The target was a PucR-like helix-turn-helix protein from Streptomyces puniciscabiei, possibly a single domain of it.

Target sequence: MTPHLVSLSHPEATVRRDAARAPAPSLGELLQLPRVAAWAEHQFRPLHAPETPSFVLDTLTTWLRLDACIAPTAAALSLSTSAVRKRLSRAESLLQRSLLRPPSAVHDLWLAQRALDFVARNPAPA

Starting nanobody, numbered sequentially along the chain: QVQLVESGGGLVQPGGSLRLSCAASRSIRGIFLVGWYRQAPGKERESVASHTLYNGINYADSVKGRFTISRDNAKNTVYLQMNSLKPEDTAVYYCTTLDLETRQRSWGQGTQVTVSS

Computed backbone of the complex, before any changes:
Amino acid sequence: MTPHLVSLSHPEATVRRDAARAPAPSLGELLQLPRVAAWAEHQFRPLHAPETPSFVLDTLTTWLRLDACIAPTAAALSLSTSAVRKRLSRAESLLQRSLLRPPSAVHDLWLAQRALDFVARNPAPA
Amino acid sequence: QVQLVESGGGLVQPGGSLRLSCAASRSIRGIFLVGWYRQAPGKERESVASHTLYNGINYADSVKGRFTISRDNAKNTVYLQMNSLKPEDTAVYYCTTLDLETRQRSWGQGTQVTVSS
């Protein structure tokens, strides 16, 4: 059997060999697609309006980093828990999406933040 | 293009602390990534710390627990608090930004940090 006939004669072996050699994609590799990065930025866009105080985005993103837990977020920002809730409610109004009650935007925003983390760790050269 | 001006470098004894500041020429509110790189003589420039607009924070392993990056959008300023300094931290420190929309990176002029007895 010649090498080119083996390729044609044994498609299962070829597929298994390719699959065995290819590592499973990580979430970071899947999230690095350019359309995913654009989608991720879009999720936060309403919070970038010039009239919006920057602490709204900062509070939201800190909260997402701390597993959407109010008390650790308040500690990290040196705020009361009620102040954090008030800021998150303002984020809800700007996003036109819930954060604190179902149906929540938390999972979309968390994924968006993770996608942007990957972009930050692998910046394009200048 | 954002112009960046670093300050706060200097000579310090081992175990000491410094706080670097980086003033931006315009708002950094919408700037995706701010960060600090350093370059020791004869070495390649290396990432020290980065902070995204979305609170993604990364440190080089050699500085974790000793250095803290922060960003003050209201003052258009990026900080690097450097504690427990070691002679190996001696380098020129550069502030940098990355604009995700334009994919343009801006660099400051650098500030010298020297850790010596």

All structures and binding effects described here were computed with a model, not measured.

The first mutant combined L33A in CDR1 with G56M in CDR2. Binder L33 rested against target A120, while G56 only grazed target R65 and D117. The binder bearing both edits was predicted to stick less well than the starting design, which remained the incumbent. M56 reached target Q113 and D117, but A33 hardly met A120, and binder Y54 lost its backbone hydrogen bond to target R65. The shorter side chain at 33 or the added bulk at 56 could have been responsible.

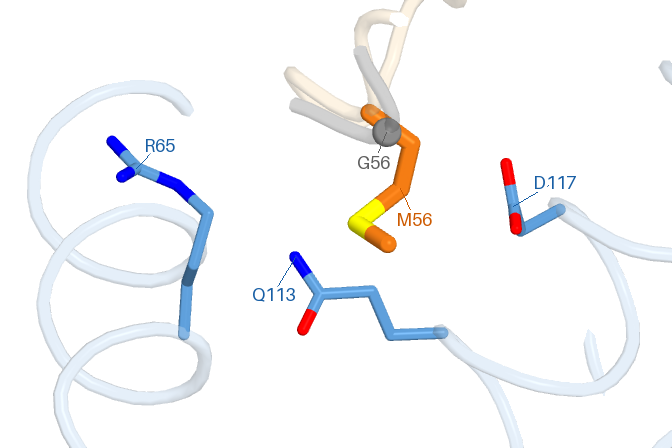
G56M beside target R65, Q113 and D117, with the old side chain gray, the new one orange and target residues blue. Dashes in these pictures mark polar contacts in a single prediction; the discussion ignores those that don't recur across predictions.

The next mutant carried R29I and L53T. Binder R29, in CDR1, hydrogen-bonded to the backbone of target loop residues A49 and T52, and L53, in CDR2, lay against target H48 and L57. With these edits, predicted binding went down sharply. The model could not place the binder reliably, so no new contacts could be read. Isoleucine has no side-chain hydrogen-bond donor, and threonine offers less nonpolar surface than leucine, so either edit may have removed a support.

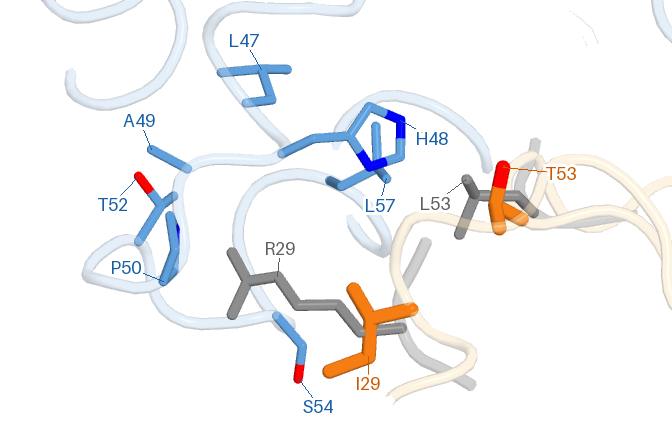
R29I and L53T near target H48, A49, T52 and L57.

Another mutant paired T52Y in CDR2 with R105W in CDR3. Binder T52 just brushed target A120, as R105 did target P123. Following these edits, the binder was predicted to bind far more weakly. Again no dependable binding arrangement emerged. A lightly touching position need not have room for an aromatic ring, although crowding was only a possible explanation.

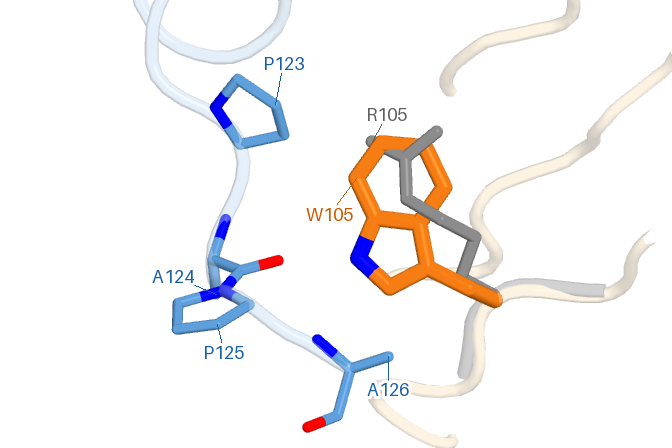
R105W laid onto the earlier design's pose, near target P123, A124, P125 and A126.

G30N changed a CDR1 glycine that had no consistent contact with the target. Put simply, the edit made the modelled binder stick more tightly, and this mutant became the incumbent. N30 lay against target H48 and hydrogen-bonded to both its side chain and its backbone. A small amide can donate and accept hydrogen bonds, which probably let it engage the histidine from a previously unused position.

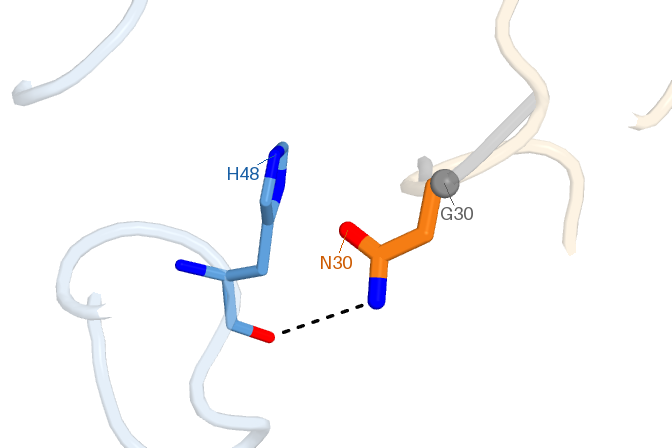
G30N beside target H48.

R29K shortened the basic side chain that, in the incumbent, bonded to the backbone of target A49 and T52 and leaned on target S54. The prediction was that this edit would compromise binding. K29 only skimmed target P50 and T52, and binder N30 lost its bond to the H48 side chain. Positive charge alone was apparently insufficient: arginine's longer reach and broad guanidinium group seemed better suited to the loop's carbonyls.

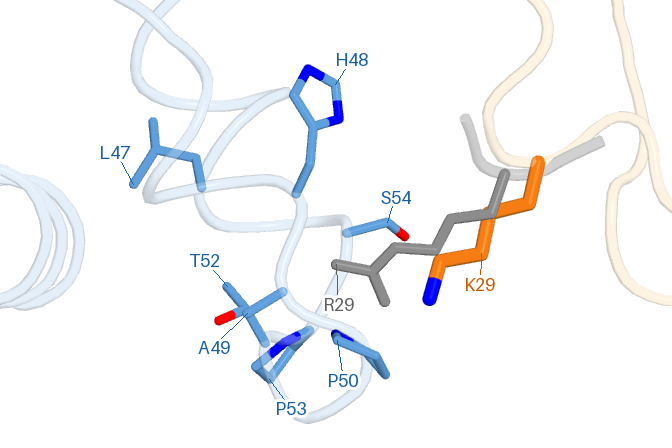
R29K near target A49, P50, T52 and S54.

N55G removed a CDR2 side chain that hydrogen-bonded to target D58, T61 and T62, at a position whose backbone bonded to target R65. According to the model, the edit left the interface about as strong as before, and the incumbent was retained. G55 kept only the backbone bond to R65, and binder N30 again lost its bond to the H48 side chain. The lost bonds may have barely repaid the cost of stripping water from polar groups, or glycine may have suited the loop's turn.

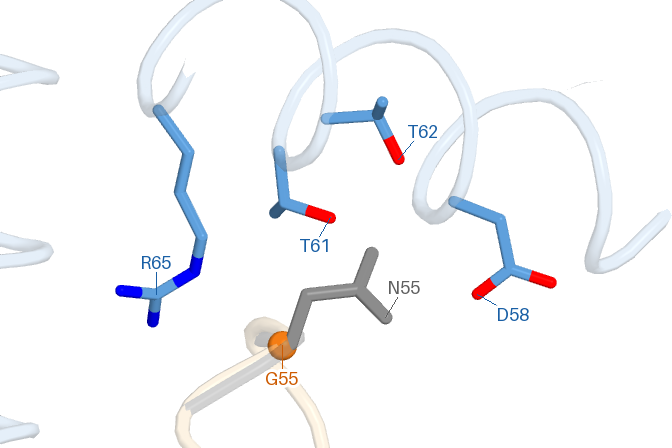
N55G with target D58, T61, T62 and R65.

N30E replaced the asparagine that touched and hydrogen-bonded to target H48. The binder bearing this edit was expected to stick less well than the incumbent. E30 found no lasting partner on the target. Glutamate is longer, is charged and cannot donate a hydrogen bond to a backbone carbonyl, so it probably could not reproduce the amide's fit.

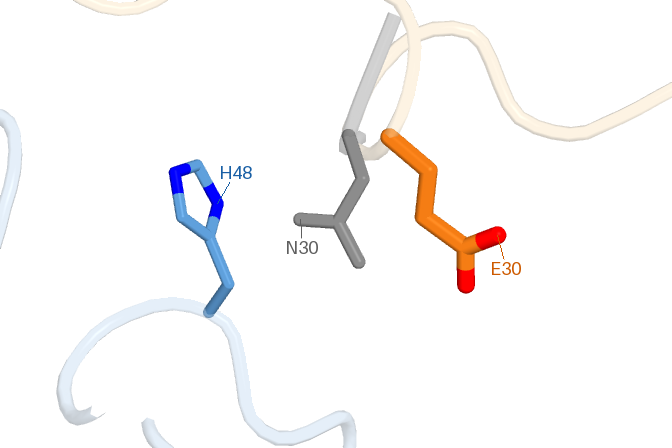
N30E near target H48.

The following mutant combined F32I in CDR1 with L98Y in CDR3. Binder F32 covered target L116, V119 and A120, whereas L98 made no regular contact. When both edits were made, predicted binding went up, and this mutant became the incumbent, carrying N30 forward. I32 touched only A120, and Y98 settled against target P123. Binder L33 now reached target R121, and binder T52 contacted and hydrogen-bonded to target D117, although the bonds from N30 to the H48 backbone and from the Y54 backbone to target Q113 disappeared. Aromatic rings pair well with proline, and a smaller residue at 32 may have let its neighbours approach the helix, but neither edit was tested alone.

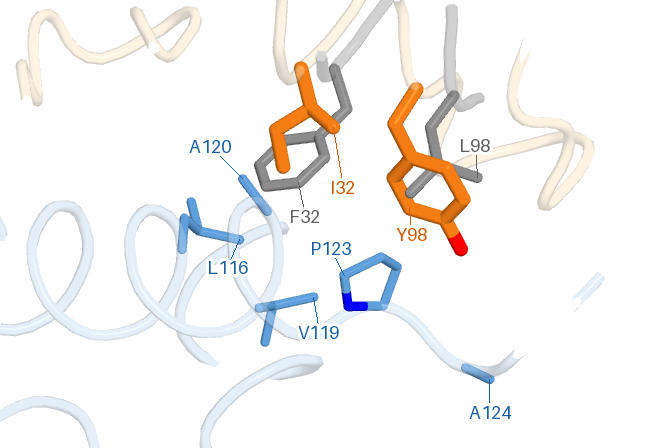
F32I and L98Y with target L116, V119, A120 and P123.

L53V and N55R were then made together in CDR2. Binder L53 sat against target H48 and L57, and N55 bonded to target D58, T61, T62 and R65. Following these edits, the binder was predicted to bind much more weakly. No trustworthy complex was obtained. Valine may have been too short to fill the leucine's place, or arginine too large and too close to the like charge of R65. Simple loss of the asparagine was an unlikely cause, since glycine had been tolerated.

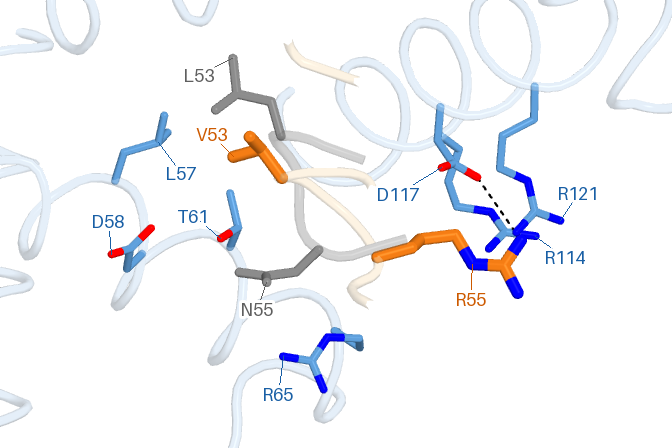
L53V and N55R near target L57, D58, T61 and R65.

A CDR3 mutant carried Y98V and L100F. Binder Y98 lay against target P123, and L100 against target V119. Together, the edits made the modelled binder stick far less tightly. V98 still touched P123, F100 moved onto target E41, H48 and L116, and binder R103 gained a salt bridge with target E41 and contact with V119. However, binder Y54 no longer nestled against H48, and N55 lost its backbone bond to target R65. The new ring may have disturbed CDR2 by competing for H48, though the smaller residue at 98 could also have contributed.

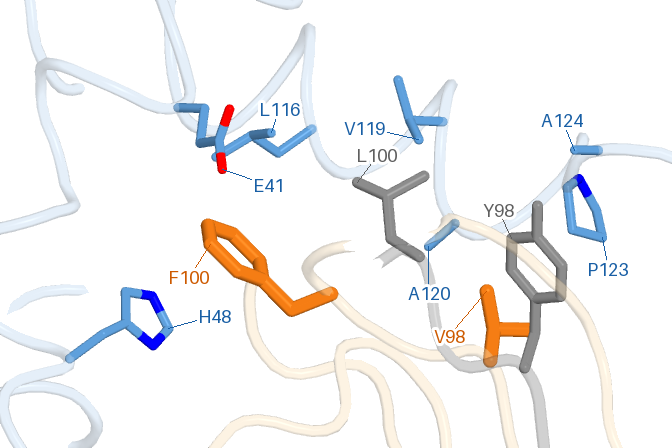
Y98V and L100F with target E41, H48, L116, V119 and P123.

R29K was next combined with I32Y. Binder R29 engaged target A49, T52 and S54, while I32 touched target A120. These edits were predicted to compromise binding. The binder shifted, with K29 bonding to the backbone of target A49, P50 and T52, and Y32 covering target L116, V119 and A120 and bonding to the backbone there. The bonds from N30 to the H48 backbone and from Y54 to target Q113 returned, but binder L33 left target R121 and binder T52 left target D117. The ring at 32 seemed to restore the earlier seating, but because R29K had been unfavorable alone, the decline could not be assigned to tyrosine.

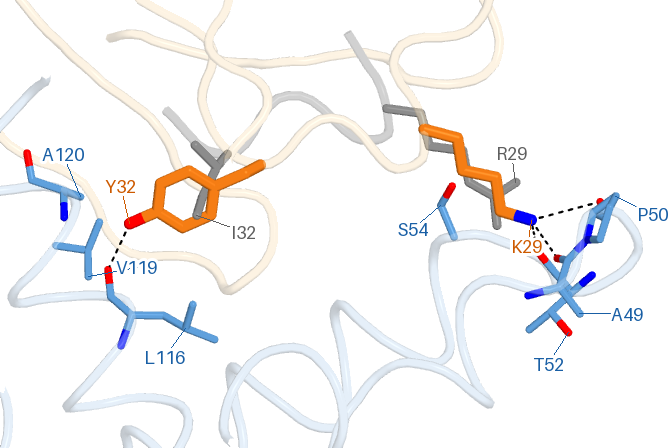
R29K and I32Y with target A49, P50, T52, L116, V119 and A120.

R29S put a small polar residue in place of the arginine that held the target's A49 to S54 stretch. The model indicated that this edit greatly weakened the interface. S29 made only glancing contact with target H48. Serine can donate a hydrogen bond, but it was presumably too short to reach the loop backbone.

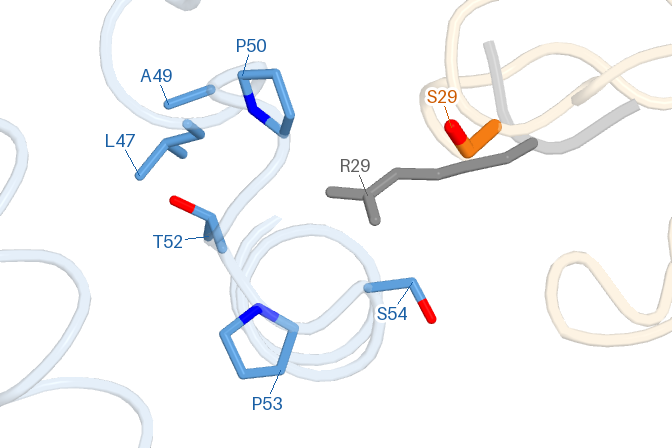
R29S near target A49, P50, T52 and S54.

Another mutant joined G56Y in CDR2 with Q104E in CDR3. Binder G56 lay at the fringe of target R65, D117 and R121, and Q104 had no persistent contact. The binder bearing these edits was predicted to stick far less well than the incumbent. Its position on the target could not be established. As with methionine earlier, a large side chain at 56 may have crowded the interface or strained a turn that needed glycine, although an effect of the new charge at 104 could not be excluded.

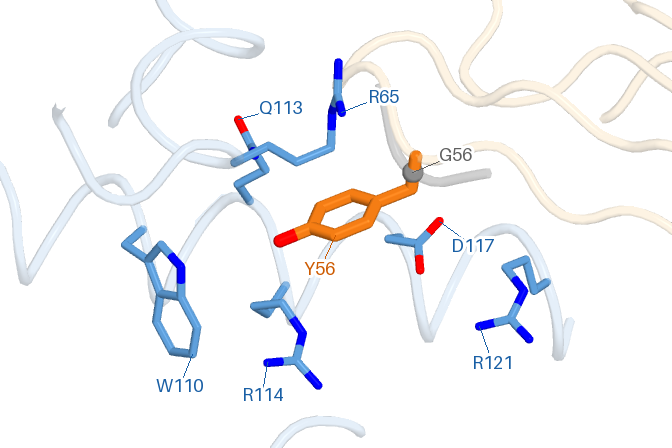
G56Y near target R65, Q113, D117 and R121.

L53R and Y54F changed adjacent CDR2 residues. Binder L53 contacted target H48 and L57. Y54 lay among target F44, H48, L57, T61, Q113 and L116, hydrogen-bonding to H48 and, through its backbone, to target R65. With both edits, predicted binding fell steeply. The binder moved, and R53 kept L57 and formed a salt bridge with target D58. F54 touched target T61, Q113, L116 and D117 but left F44, H48 and L57. Binder T52 and Y98 picked up contacts, while R29 lost its bond to target A49 and N55 its bonds to D58 and T61. Removing the tyrosine hydroxyl or placing a charge on a largely nonpolar patch may have unseated the loop.

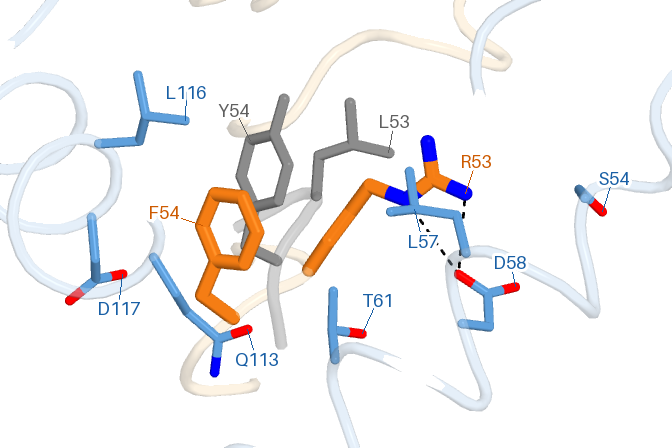
L53R and Y54F with target L57, D58, T61, Q113, L116 and D117.

L33D introduced an acid where binder L33 rested against target A120 and R121. Following this edit, the binder was predicted to bind far more weakly. D33 still touched A120 but lost R121 and formed no salt bridge. The leucine had probably used the nonpolar stem of that arginine, whereas aspartate brought a poorly compensated charge against an alanine.

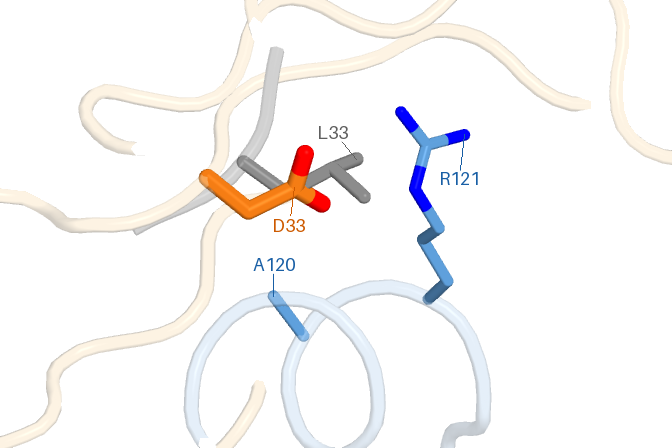
L33D beside target A120 and R121.

The best design overall carried G30N, F32I and L98Y. It was predicted to bind far better than the starting nanobody, with moderate confidence in the modelled interface.

Final sequence: QVQLVESGGGLVQPGGSLRLSCAASRSIRNIILVGWYRQAPGKERESVASHTLYNGINYADSVKGRFTISRDNAKNTVYLQMNSLKPEDTAVYYCTTYDLETRQRSWGQGTQVTVSS

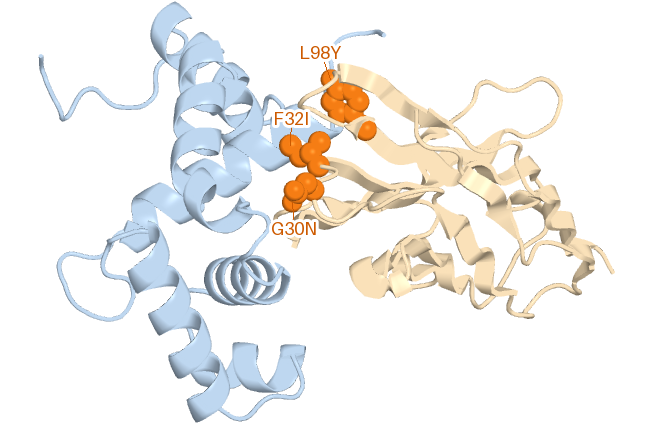
The final complex, with the target pale blue, the binder pale orange and the side chains that differ from the start as orange spheres.

Taken together, the predictions favored a binder with arginine at 29 to reach the backbone of target A49 and T52, and with L53 and Y54 in the largely nonpolar site around target F44, H48, L57 and L116, although those CDR2 residues were never changed alone. Along the target's L116 to P123 stretch, they favored leucine at 33, the pairing of I32 with Y98, and retention of L100 and of binder T52, which bonded to target D117. Asparagine was preferred to glycine or glutamate at 30, though its contacts with H48 did not persist in the final model. Binder position 55 accepted asparagine or glycine.

The predictions argued most directly against shortening R29 and against acids at 30 or 33. With less certainty, because the edits came in pairs, they disfavored large side chains at binder positions 52, 55, 56 and 100. New salt bridges and extra contacts brought no predicted benefit in mutants that also loosened the hold of Y54 on target H48.